Designing an antibody against Evansella acylphosphatase

The binder covers a surface of acylphosphatase from Evansella where an arginine-rich helix lies beside several strands and their loops. The starting binder is an antibody Fv. All structures and binding effects here are computed, not measured, and may be mistaken.

Target: MVRYKGVVEGRVQGVGFRYFTKQLALEAELTGWVKNTPEGTVEFEVQGNRSAVRSFMRKIQQAKYPAKVTNLSLKNIHPLNNETKFKIIYT

Starting design: VH: QVQLVQSGAEVKKPGASVKVSCKASGYTLTIYSMVWVRQAPGQGLEWMGDLRPYNGKTFYSENFKGRVTMTRDTSTSTVYMELSSLRSEDTAVYYCARTIRVLPEFAHWGQGTLVTVSS VL: DIQMTQSPSSLSASVGDRVTITCQASQDIYEFLSWYQQKPGKAPKLLIYYADDLKDGVPSRFSGSGSGQDYTLTISSLQPEDFATYYCLQYGDKPSTFGQGTKLEIK

In silico complex, binder last:
């Protein structure tokens, strides 16, 4: 069980990227959340099986047009005990 | 063909600054991250920091914080690394390198720039 | 910062030998590790990324393995052009950090 915080830069807001991120997480049975930031980036936290999280982080770099990932910053963080869903956080 | 061509060797005195250029060709500069790595004579590789040419944001190693500035000029497809307050231990070959995608997996390297700091 | 310790620091071997070089991280890096080859006077060359993914154009005698804190580069049958210094780089946490290098010399 591993958990990562990620910050995604590029053309990532207003292009379906949060939906793409959620779909990747659901396909891999991962939990966490994804949100837009005021700075124009996307932040996420993702948790689950080590190999599934690795695959998720590789695939998120390959977002298709009109999205374009130009940077991904990752931080390993402490797992949560009772998380069962992957949510889009709307603000 | 992806190419990274760096500026020529420099000799500097302690306390001076140096600005090394890295001109990119064969791809669109703003798509990929760029790193600067140095290697002192007979020593290993040392990560200095990165630059995201898309927006110009940087992240610097603590060893160089306050002395290093990385910039880009998208109109000339060039990135720059400036190191100030030079010391003799800053004598090294300085490399620019580009990622495969956005993670630090450096598939393309410049030829290196020797910076010699001597009194 | 994550410290990377390479072993051995130097190694002598003959053409045809199987060679292994290890990197140990001070904490889990979740297979975010790459291997580089460097010859004197030349820039480093990427061999392997994601611990075990061989870069296109790199000979298949090179392989990577490992997980957690412990990672290995293997050369299955050493060739004359493989005498070089090898570095690992972790990118599981920022800042990225290199191992100190392993010099591979002809016996």
């Amino acid at each position: 069980m591993v958990r990562y915080k990620g910050v995604v830069e590029g053309r990532v807001q207003g292009v379906g990227f949060r939906y793409f991120t959620k779909q990747l997480a659901l396909e891999a049975e991962l939990t966490g959340w994804v949100k837009n930031t005021p700075e124009g980036t996307v932040e996420f936290e993702v948790q689950g099986n080590r190999s599934a999280v690795r695959s998720f982080m590789r695939k998120i770099q390959q977002a298709k047009y009109p999205a374009k990932v130009t940077n991904l910053s990752l931080k390993n963080i402490h797992p949560l005990n009772n998380e069962t869903k992957f949510k889009i956080i709307y603000t | 063909q992806v190419q990274l061509v760096q500026s020529g060797a420099e000799v500097k005195k302690p306390g001076a600054s140096v600005k090394v250029s890295c001109k990119a060709s064969g791809y669109t500069l703003t798509i990929y991250s760029m790193v600067w790595v140095r290697q002192a004579p007979g020593q290993g590789l040392e990560w200095m920091g990165d630059l995201r040419p898309y927006n110009g944001k940087t992240f610097y190693s603590e060893n160089f914080k306050g002395r290093v500035t990385m910039t880009r000029d998208t109109s000339t497809s060039t990135v720059y690394m400036e190191l100030s307050s030079l010391r003799s231990e800053d004598t090294a070959v300085y490399y620019c390198a580009r990622t495969i995608r956005v993670l630090p997996e450096f598939a393309h390297w410049g030829q290196g720039t020797l910076v010699t700091v001597s009194s | 910062d994550i410290q990377m310790t390479q072993s051995p620091s130097s190694l002598s071997a003959s053409v045809g030998d199987r060679v292994t070089i290890t990197c140990q991280a001070s904490q889990d890096i979740y297979e975010f590790l790459s291997w580089y080859q460097q010859k004197p006077g030349k820039a480093p060359k990427l061999l392997i990324y994601y611990a075990d993914d061989l870069k296109d154009g790199v000979p298949s005698r090179f392989s990577g393995s490992g997980s957690g804190q412990d990672y290995t580069l293997t050369i299955s049958s050493l060739q004359p052009e493989d005498f070089a210094t090898y570095y690992c780089l972790q990118y599981g946490d920022k800042p990225s950090t290199f191992g100190q290098g392993t010099k591979l010399e002809i016996k």

Binder residues carry H: for the heavy chain or L: for the light chain, and residues without a prefix belong to the target. Numbering runs sequentially along each chain and follows no antibody scheme. Each trial makes one swap in the best design so far, initially the starting design.

1. In CDR-L1, L:Phe32 rests against the target's Tyr4, Met57 and Leu74. What follows from changing L:phenylalanine 32 to leucine? Result: The swap is predicted to weaken binding and is dropped. The model cannot place this variant reliably. Leucine is still hydrophobic, so the patch probably needs the ring's broader face.

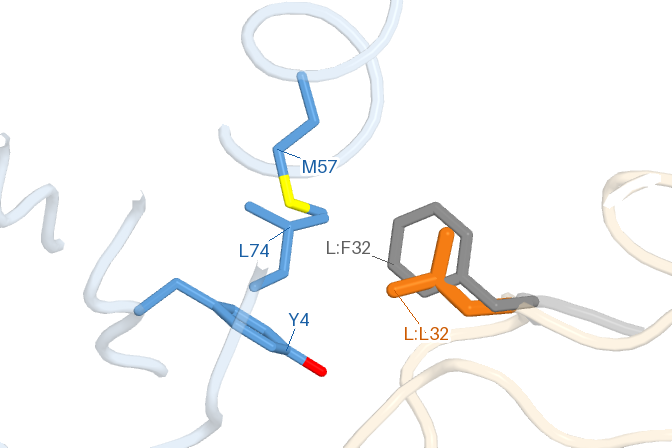
L:phenylalanine 32 to leucine, with the old side chain gray, the new one orange, and target residues Tyr4, Met57 and Leu74 blue. Here and below, any dashes link polar atoms that lie close in one sampled model; a bond that most other predictions lack is treated as absent in the text.

2. H:Arg101 in CDR-H3 hydrogen-bonds to the backbone of Gln61 but sits near the like charge of Lys68. How does H:arginine 101 to proline fare? Result: The calculation disfavors it, and arginine stays. No dependable binding geometry emerges. Proline removes the repulsion, but losing the hydrogen bond and constraining the loop may cost more.

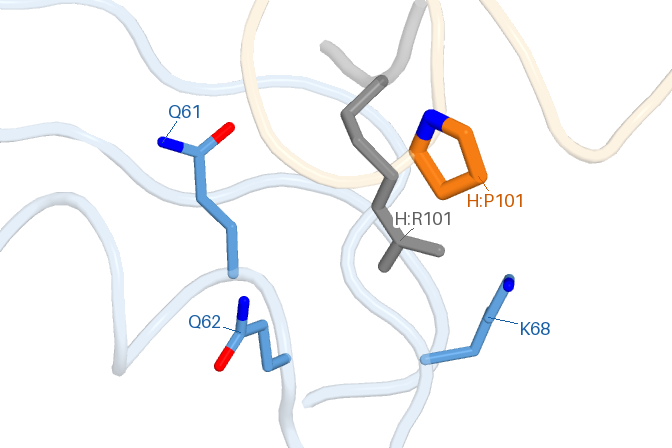
H:arginine 101 to proline, near Gln61, Gln62 and Lys68.

3. L:Tyr50 in CDR-L2 lies against Arg54 and Arg58 on the helix, with hydrogen bonds to Gln61 and, through backbone, Arg54. What about L:tyrosine 50 to histidine? Result: By the model, this variant is less likely to bind, so it is set aside. Its placement is uncertain. The shorter ring may be unable to span these helix residues.

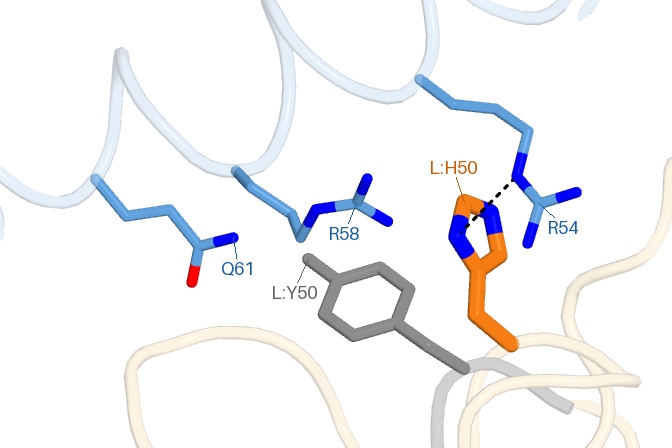
L:tyrosine 50 to histidine, beside Arg54, Arg58 and Gln61.

4. H:Ile31 in CDR-H1 leans on Lys68 in a target loop. What is the effect of H:isoleucine 31 to aspartate? Result: The swap is expected to enhance affinity and is carried forward. Aspartate keeps the contact with Lys68 and adds a salt bridge to it, which plausibly explains its advantage over isoleucine.

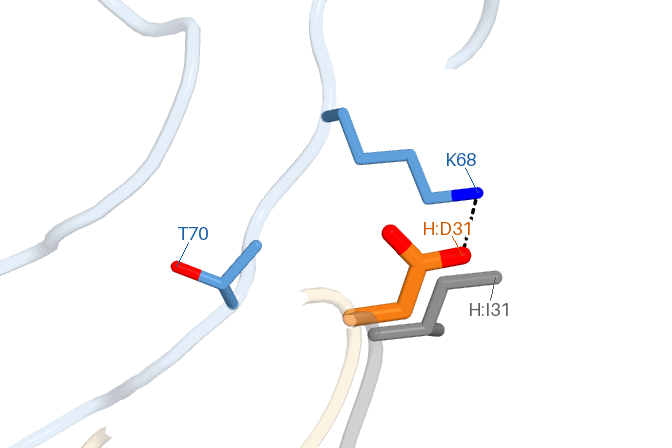
H:isoleucine 31 to aspartate, with Lys68 and Thr70.

5. L:Tyr30 in CDR-L1 contacts Val2, Tyr4, Arg50 and Asn76. How does the design respond to L:tyrosine 30 to glutamate? Result: The change is predicted to be severely damaging, and tyrosine remains. The model finds no convincing arrangement of the complex. An acid could in principle pair with Arg50, but it probably cannot replace the ring's wide packing surface.

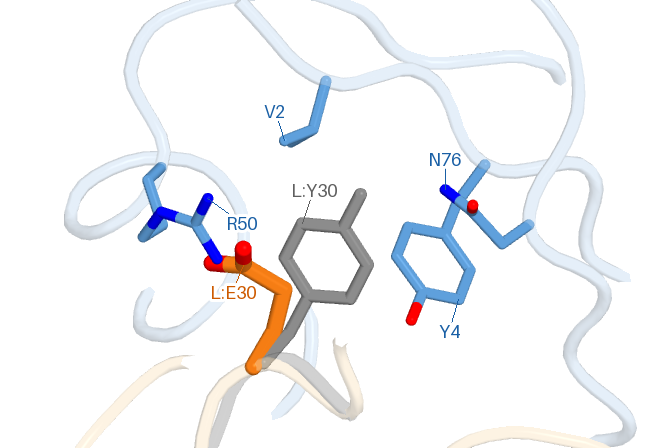
L:tyrosine 30 to glutamate, overlaid on the earlier design's pose, with Val2, Tyr4, Arg50 and Asn76.

6. L:Gly92 in CDR-L3 makes a backbone hydrogen bond to Tyr4. What happens with L:glycine 92 to lysine? Result: Weaker binding is predicted, so glycine is kept. Lysine finds no lasting partner. Although H:Arg101 gains packing against Gln61, L:Tyr30 loses Val2 and Tyr4, and H:Ser33 loses its hydrogen bond to Asn71. A side chain here may shift how the antibody sits.

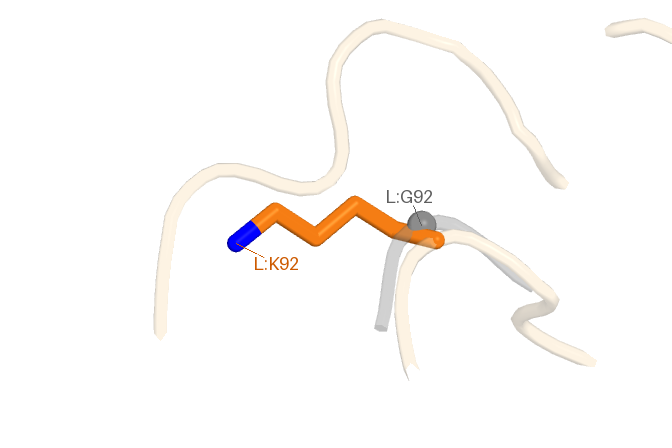
L:glycine 92 to lysine, with the earlier binder overlaid on the new pose.

7. In the best design so far, L:Phe32 packs against Met57. What comes of L:phenylalanine 32 to valine? Result: Affinity is expected to fall sharply, and the swap is discarded. There is no trustworthy structure to inspect. Together with the leucine trial, this suggests that smaller aliphatic side chains cannot fill the ring's space.

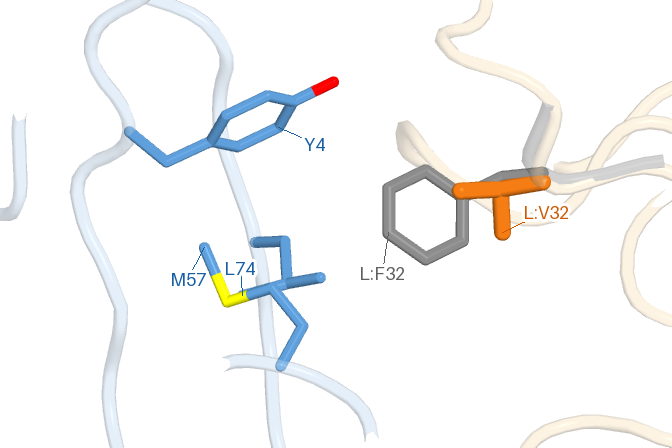
L:phenylalanine 32 to valine, overlaid on the earlier design's pose, with Tyr4, Met57 and Leu74.

8. H:Val102 in CDR-H3 nestles among Gln61, Val69, Thr70, Asn71 and Leu72, and makes a backbone hydrogen bond to Gln61. How does H:valine 102 to leucine compare? Result: The calculation strongly disfavors it, and valine stays. The variant has no well-defined position on the target. The site is probably too snug for a longer, differently branched side chain.

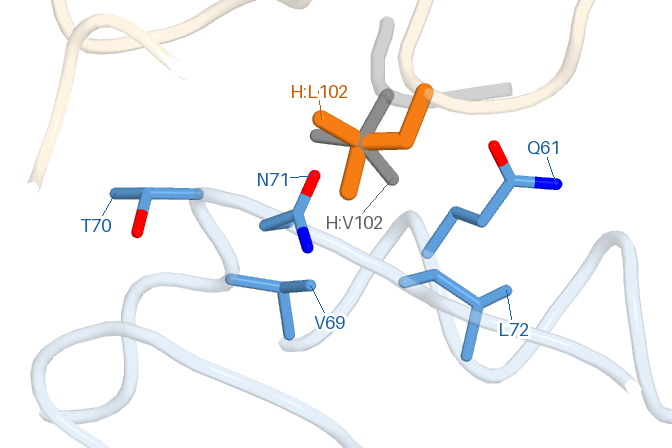
H:valine 102 to leucine, among Gln61, Val69, Thr70, Asn71 and Leu72.

9. H:Arg52 in CDR-H2 forms a salt bridge with Glu9 and touches Asn71. What does H:arginine 52 to leucine do? Result: It is expected to reduce affinity and is not adopted. Leucine touches both residues but cannot pair charges. Elsewhere, H:Lys57 takes up a bridge to Glu9, L:Phe32 gains Leu74, and L:Glu31 loses packing against Arg54. The substitute bridge apparently does not make up for the original.

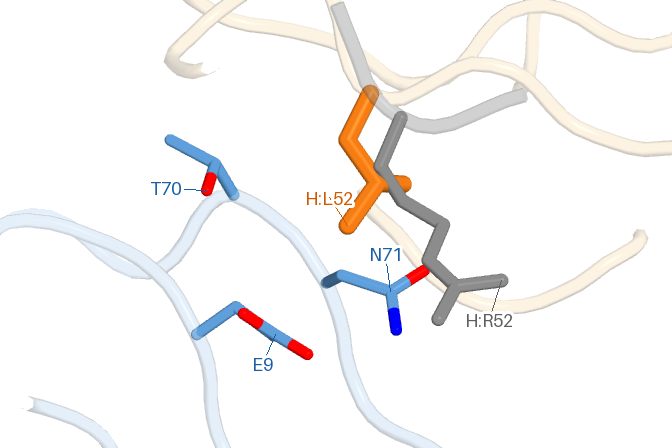
H:arginine 52 to leucine, near Glu9, Thr70 and Asn71.

10. L:Asp28 in CDR-L1 pairs with the charge of Arg50. What follows from L:aspartate 28 to glutamine? Result: The model makes binding less likely, so aspartate is retained. Glutamine has no consistent target contact. L:Asp53 gains a bridge to Arg54, but L:Glu31 stops packing there and L:Gly92 loses its bond to Tyr4. The negative charge probably helps anchor this loop.

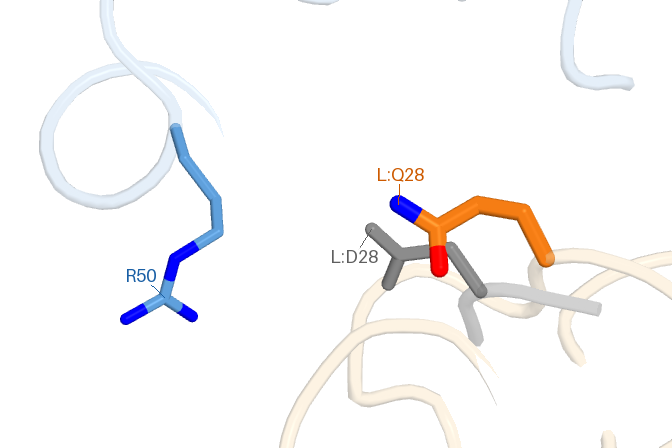
L:aspartate 28 to glutamine, beside Arg50.

11. H:Tyr54 in CDR-H2 lies over Gly10 and Thr70. How does H:tyrosine 54 to histidine fare? Result: The swap is predicted to weaken binding and is left behind. Histidine touches Glu9 and Thr70 and hydrogen-bonds to the latter, but no longer covers Gly10. A broad ring over that glycine may be worth more than the new bond.

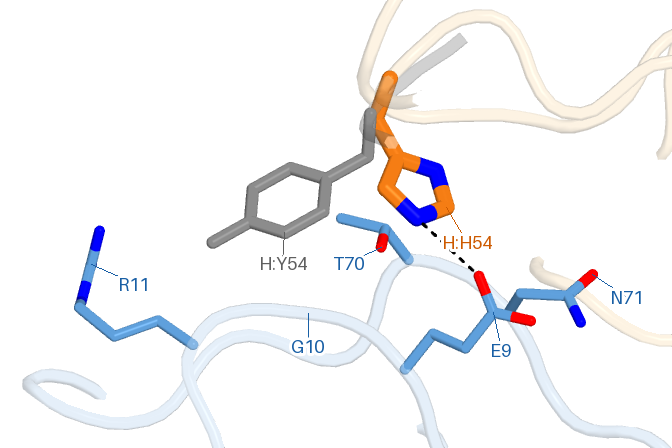
H:tyrosine 54 to histidine, with Glu9, Gly10, Arg11, Thr70 and Asn71.

12. H:Tyr32 in CDR-H1 only grazes Thr70. What about H:tyrosine 32 to arginine? Result: The swap is predicted to be tolerated, with no clear gain, so the best design so far is unchanged. Arginine also just brushes Thr70. H:Arg101 trades hydrogen bonds to the backbones of Gln61 and Val69 for contact with Gln62. The swapped position seems to contribute little directly.

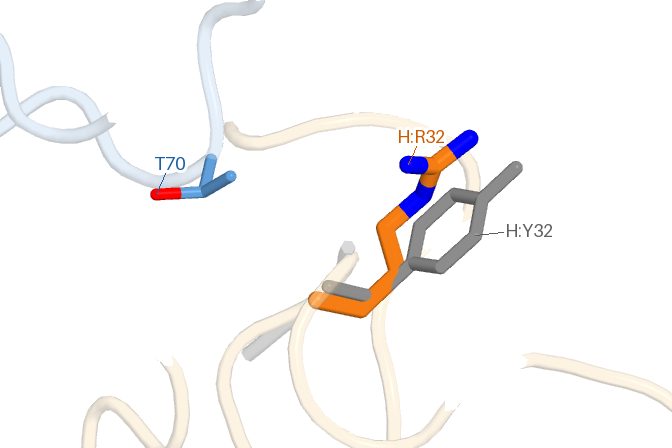
H:tyrosine 32 to arginine, near Thr70.

13. L:Asp53 in CDR-L2 forms a salt bridge with Arg58. What is the effect of L:aspartate 53 to glutamate? Result: The calculation favors it, and it joins H:Asp31 in the best design so far. The bridge persists, L:Phe32 gains Leu74, L:Asp93 hydrogen-bonds to the backbone of Asn76, and L:Lys94 gains a backbone hydrogen bond to Lys75. The longer acid may let the light chain settle against the strand while still reaching the helix.

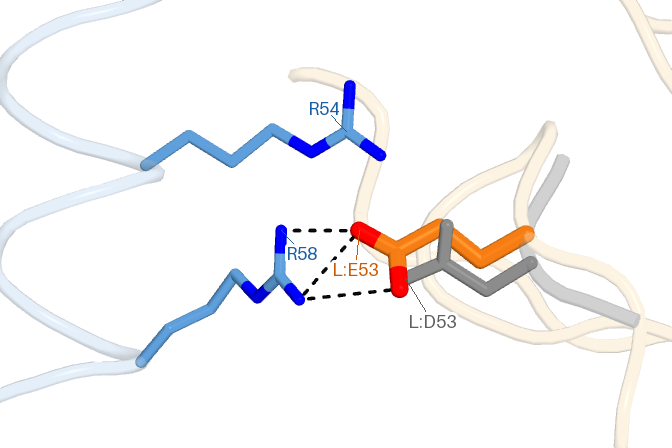
L:aspartate 53 to glutamate, beside Arg54 and Arg58.

14. H:Leu103 in CDR-H3 contacts Gln61, Leu72 and Leu74, with a backbone hydrogen bond to Gln61. What comes of H:leucine 103 to phenylalanine? Result: Reduced affinity is expected, and leucine stays. The ring additionally reaches Met57 and Arg58, but H:Val102 and L:Tyr50 lose their hydrogen bonds to Gln61. Its bulk may disturb the fit of its neighbors.

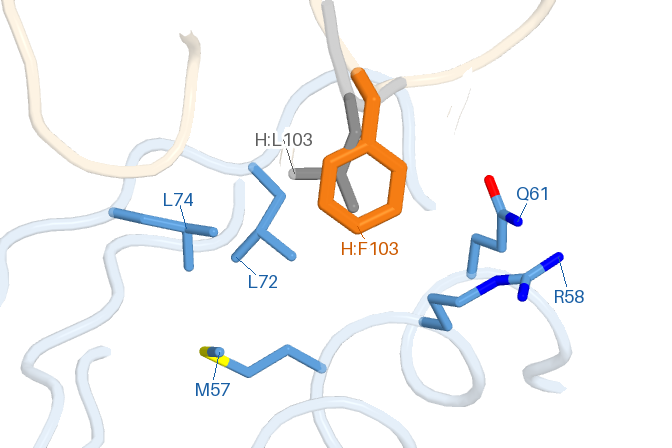
H:leucine 103 to phenylalanine, among Met57, Arg58, Gln61, Leu72 and Leu74.

15. H:Asp31 touches Lys68 and pairs with its charge. What happens with H:aspartate 31 to methionine? Result: The swap is predicted to strengthen binding and is kept alongside L:Glu53. Methionine gives up the bridge but lies against both Lys68 and Thr70, while L:Phe32 gains Arg58. H:Arg101, H:Val102 and H:Leu103 all lose hydrogen bonds to Gln61, so the contacts explain the gain only partly. A long, flexible side chain may pack here better than either isoleucine or aspartate.

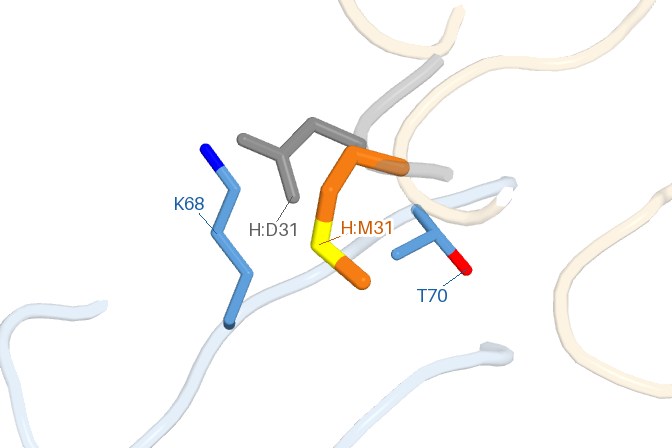
H:aspartate 31 to methionine, with Lys68 and Thr70.

16. L:Tyr30 now rests on Val2, Tyr4 and Arg50. How does L:tyrosine 30 to histidine compare? Result: By the model, the variant is far less likely to bind, and it is dropped. Histidine touches Tyr4 and Asn76 and hydrogen-bonds to Arg50 and Asn76, but misses Val2. Both chains gain and lose contacts elsewhere, with H:Tyr54 losing its bond to the Arg11 backbone. As with glutamate, polarity seems a poor substitute for tyrosine's packing.

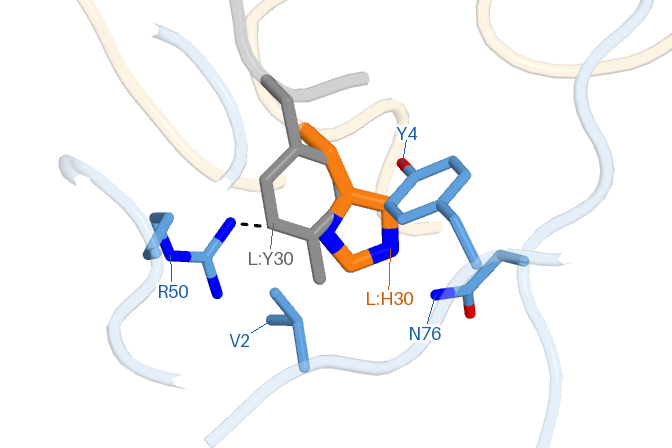
L:tyrosine 30 to histidine, near Val2, Tyr4, Arg50 and Asn76.

17. L:Tyr91 in CDR-L3 makes only glancing contact with Leu74. What does L:tyrosine 91 to phenylalanine do? Result: It is predicted to be highly damaging, so tyrosine remains. Phenylalanine holds no steady contact, L:Phe32 loses Arg58, and H:Tyr54 and L:Asp93 lose bonds to the target backbone. The direct contacts do not explain so large an effect, though the hydroxyl may support the antibody's own loops.

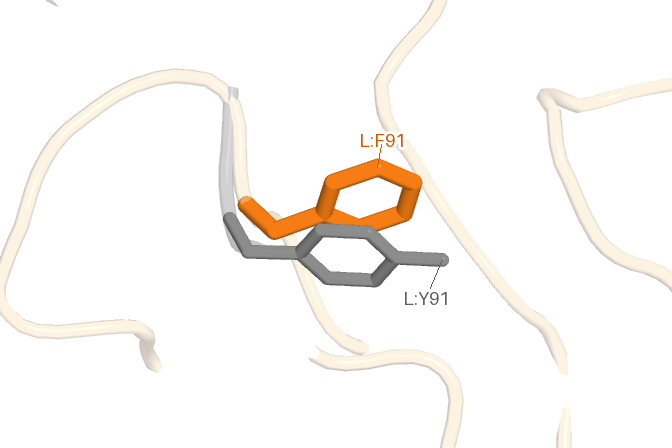
L:tyrosine 91 to phenylalanine, in close-up.

The best design overall carries H:isoleucine 31 to methionine and L:aspartate 53 to glutamate. The calculation favors it by a wide margin over the start and models its interface with confidence.

Final design: VH: QVQLVQSGAEVKKPGASVKVSCKASGYTLTMYSMVWVRQAPGQGLEWMGDLRPYNGKTFYSENFKGRVTMTRDTSTSTVYMELSSLRSEDTAVYYCARTIRVLPEFAHWGQGTLVTVSS VL: DIQMTQSPSSLSASVGDRVTITCQASQDIYEFLSWYQQKPGKAPKLLIYYADELKDGVPSRFSGSGSGQDYTLTISSLQPEDFATYYCLQYGDKPSTFGQGTKLEIK

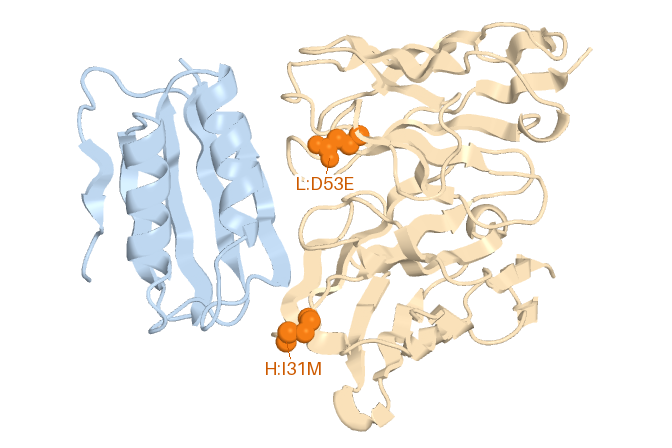
The whole final complex, with the target pale blue, the binder pale orange, and side chains that differ from the start as orange spheres.

Against this target, the predictions favor acids facing the helix arginines: L:Asp28 at Arg50, and glutamate over aspartate at L:53, opposite Arg58. They also favor the positive H:Arg52 at Glu9. Beside Lys68 and Thr70, they prefer methionine at H:31, then aspartate, then isoleucine, so a nearby charge does not always call for its opposite.

For packing, the predictions favor large aromatic rings at L:Tyr30, L:Phe32, L:Tyr50 and H:Tyr54, with closely fitted aliphatic side chains at H:Val102 and H:Leu103 between helix and strand. They advise against shrinking those rings, even for new hydrogen bonds, and against enlarging the CDR-H3 pair, replacing L:Gly92 with a long side chain, or removing the hydroxyl of L:Tyr91.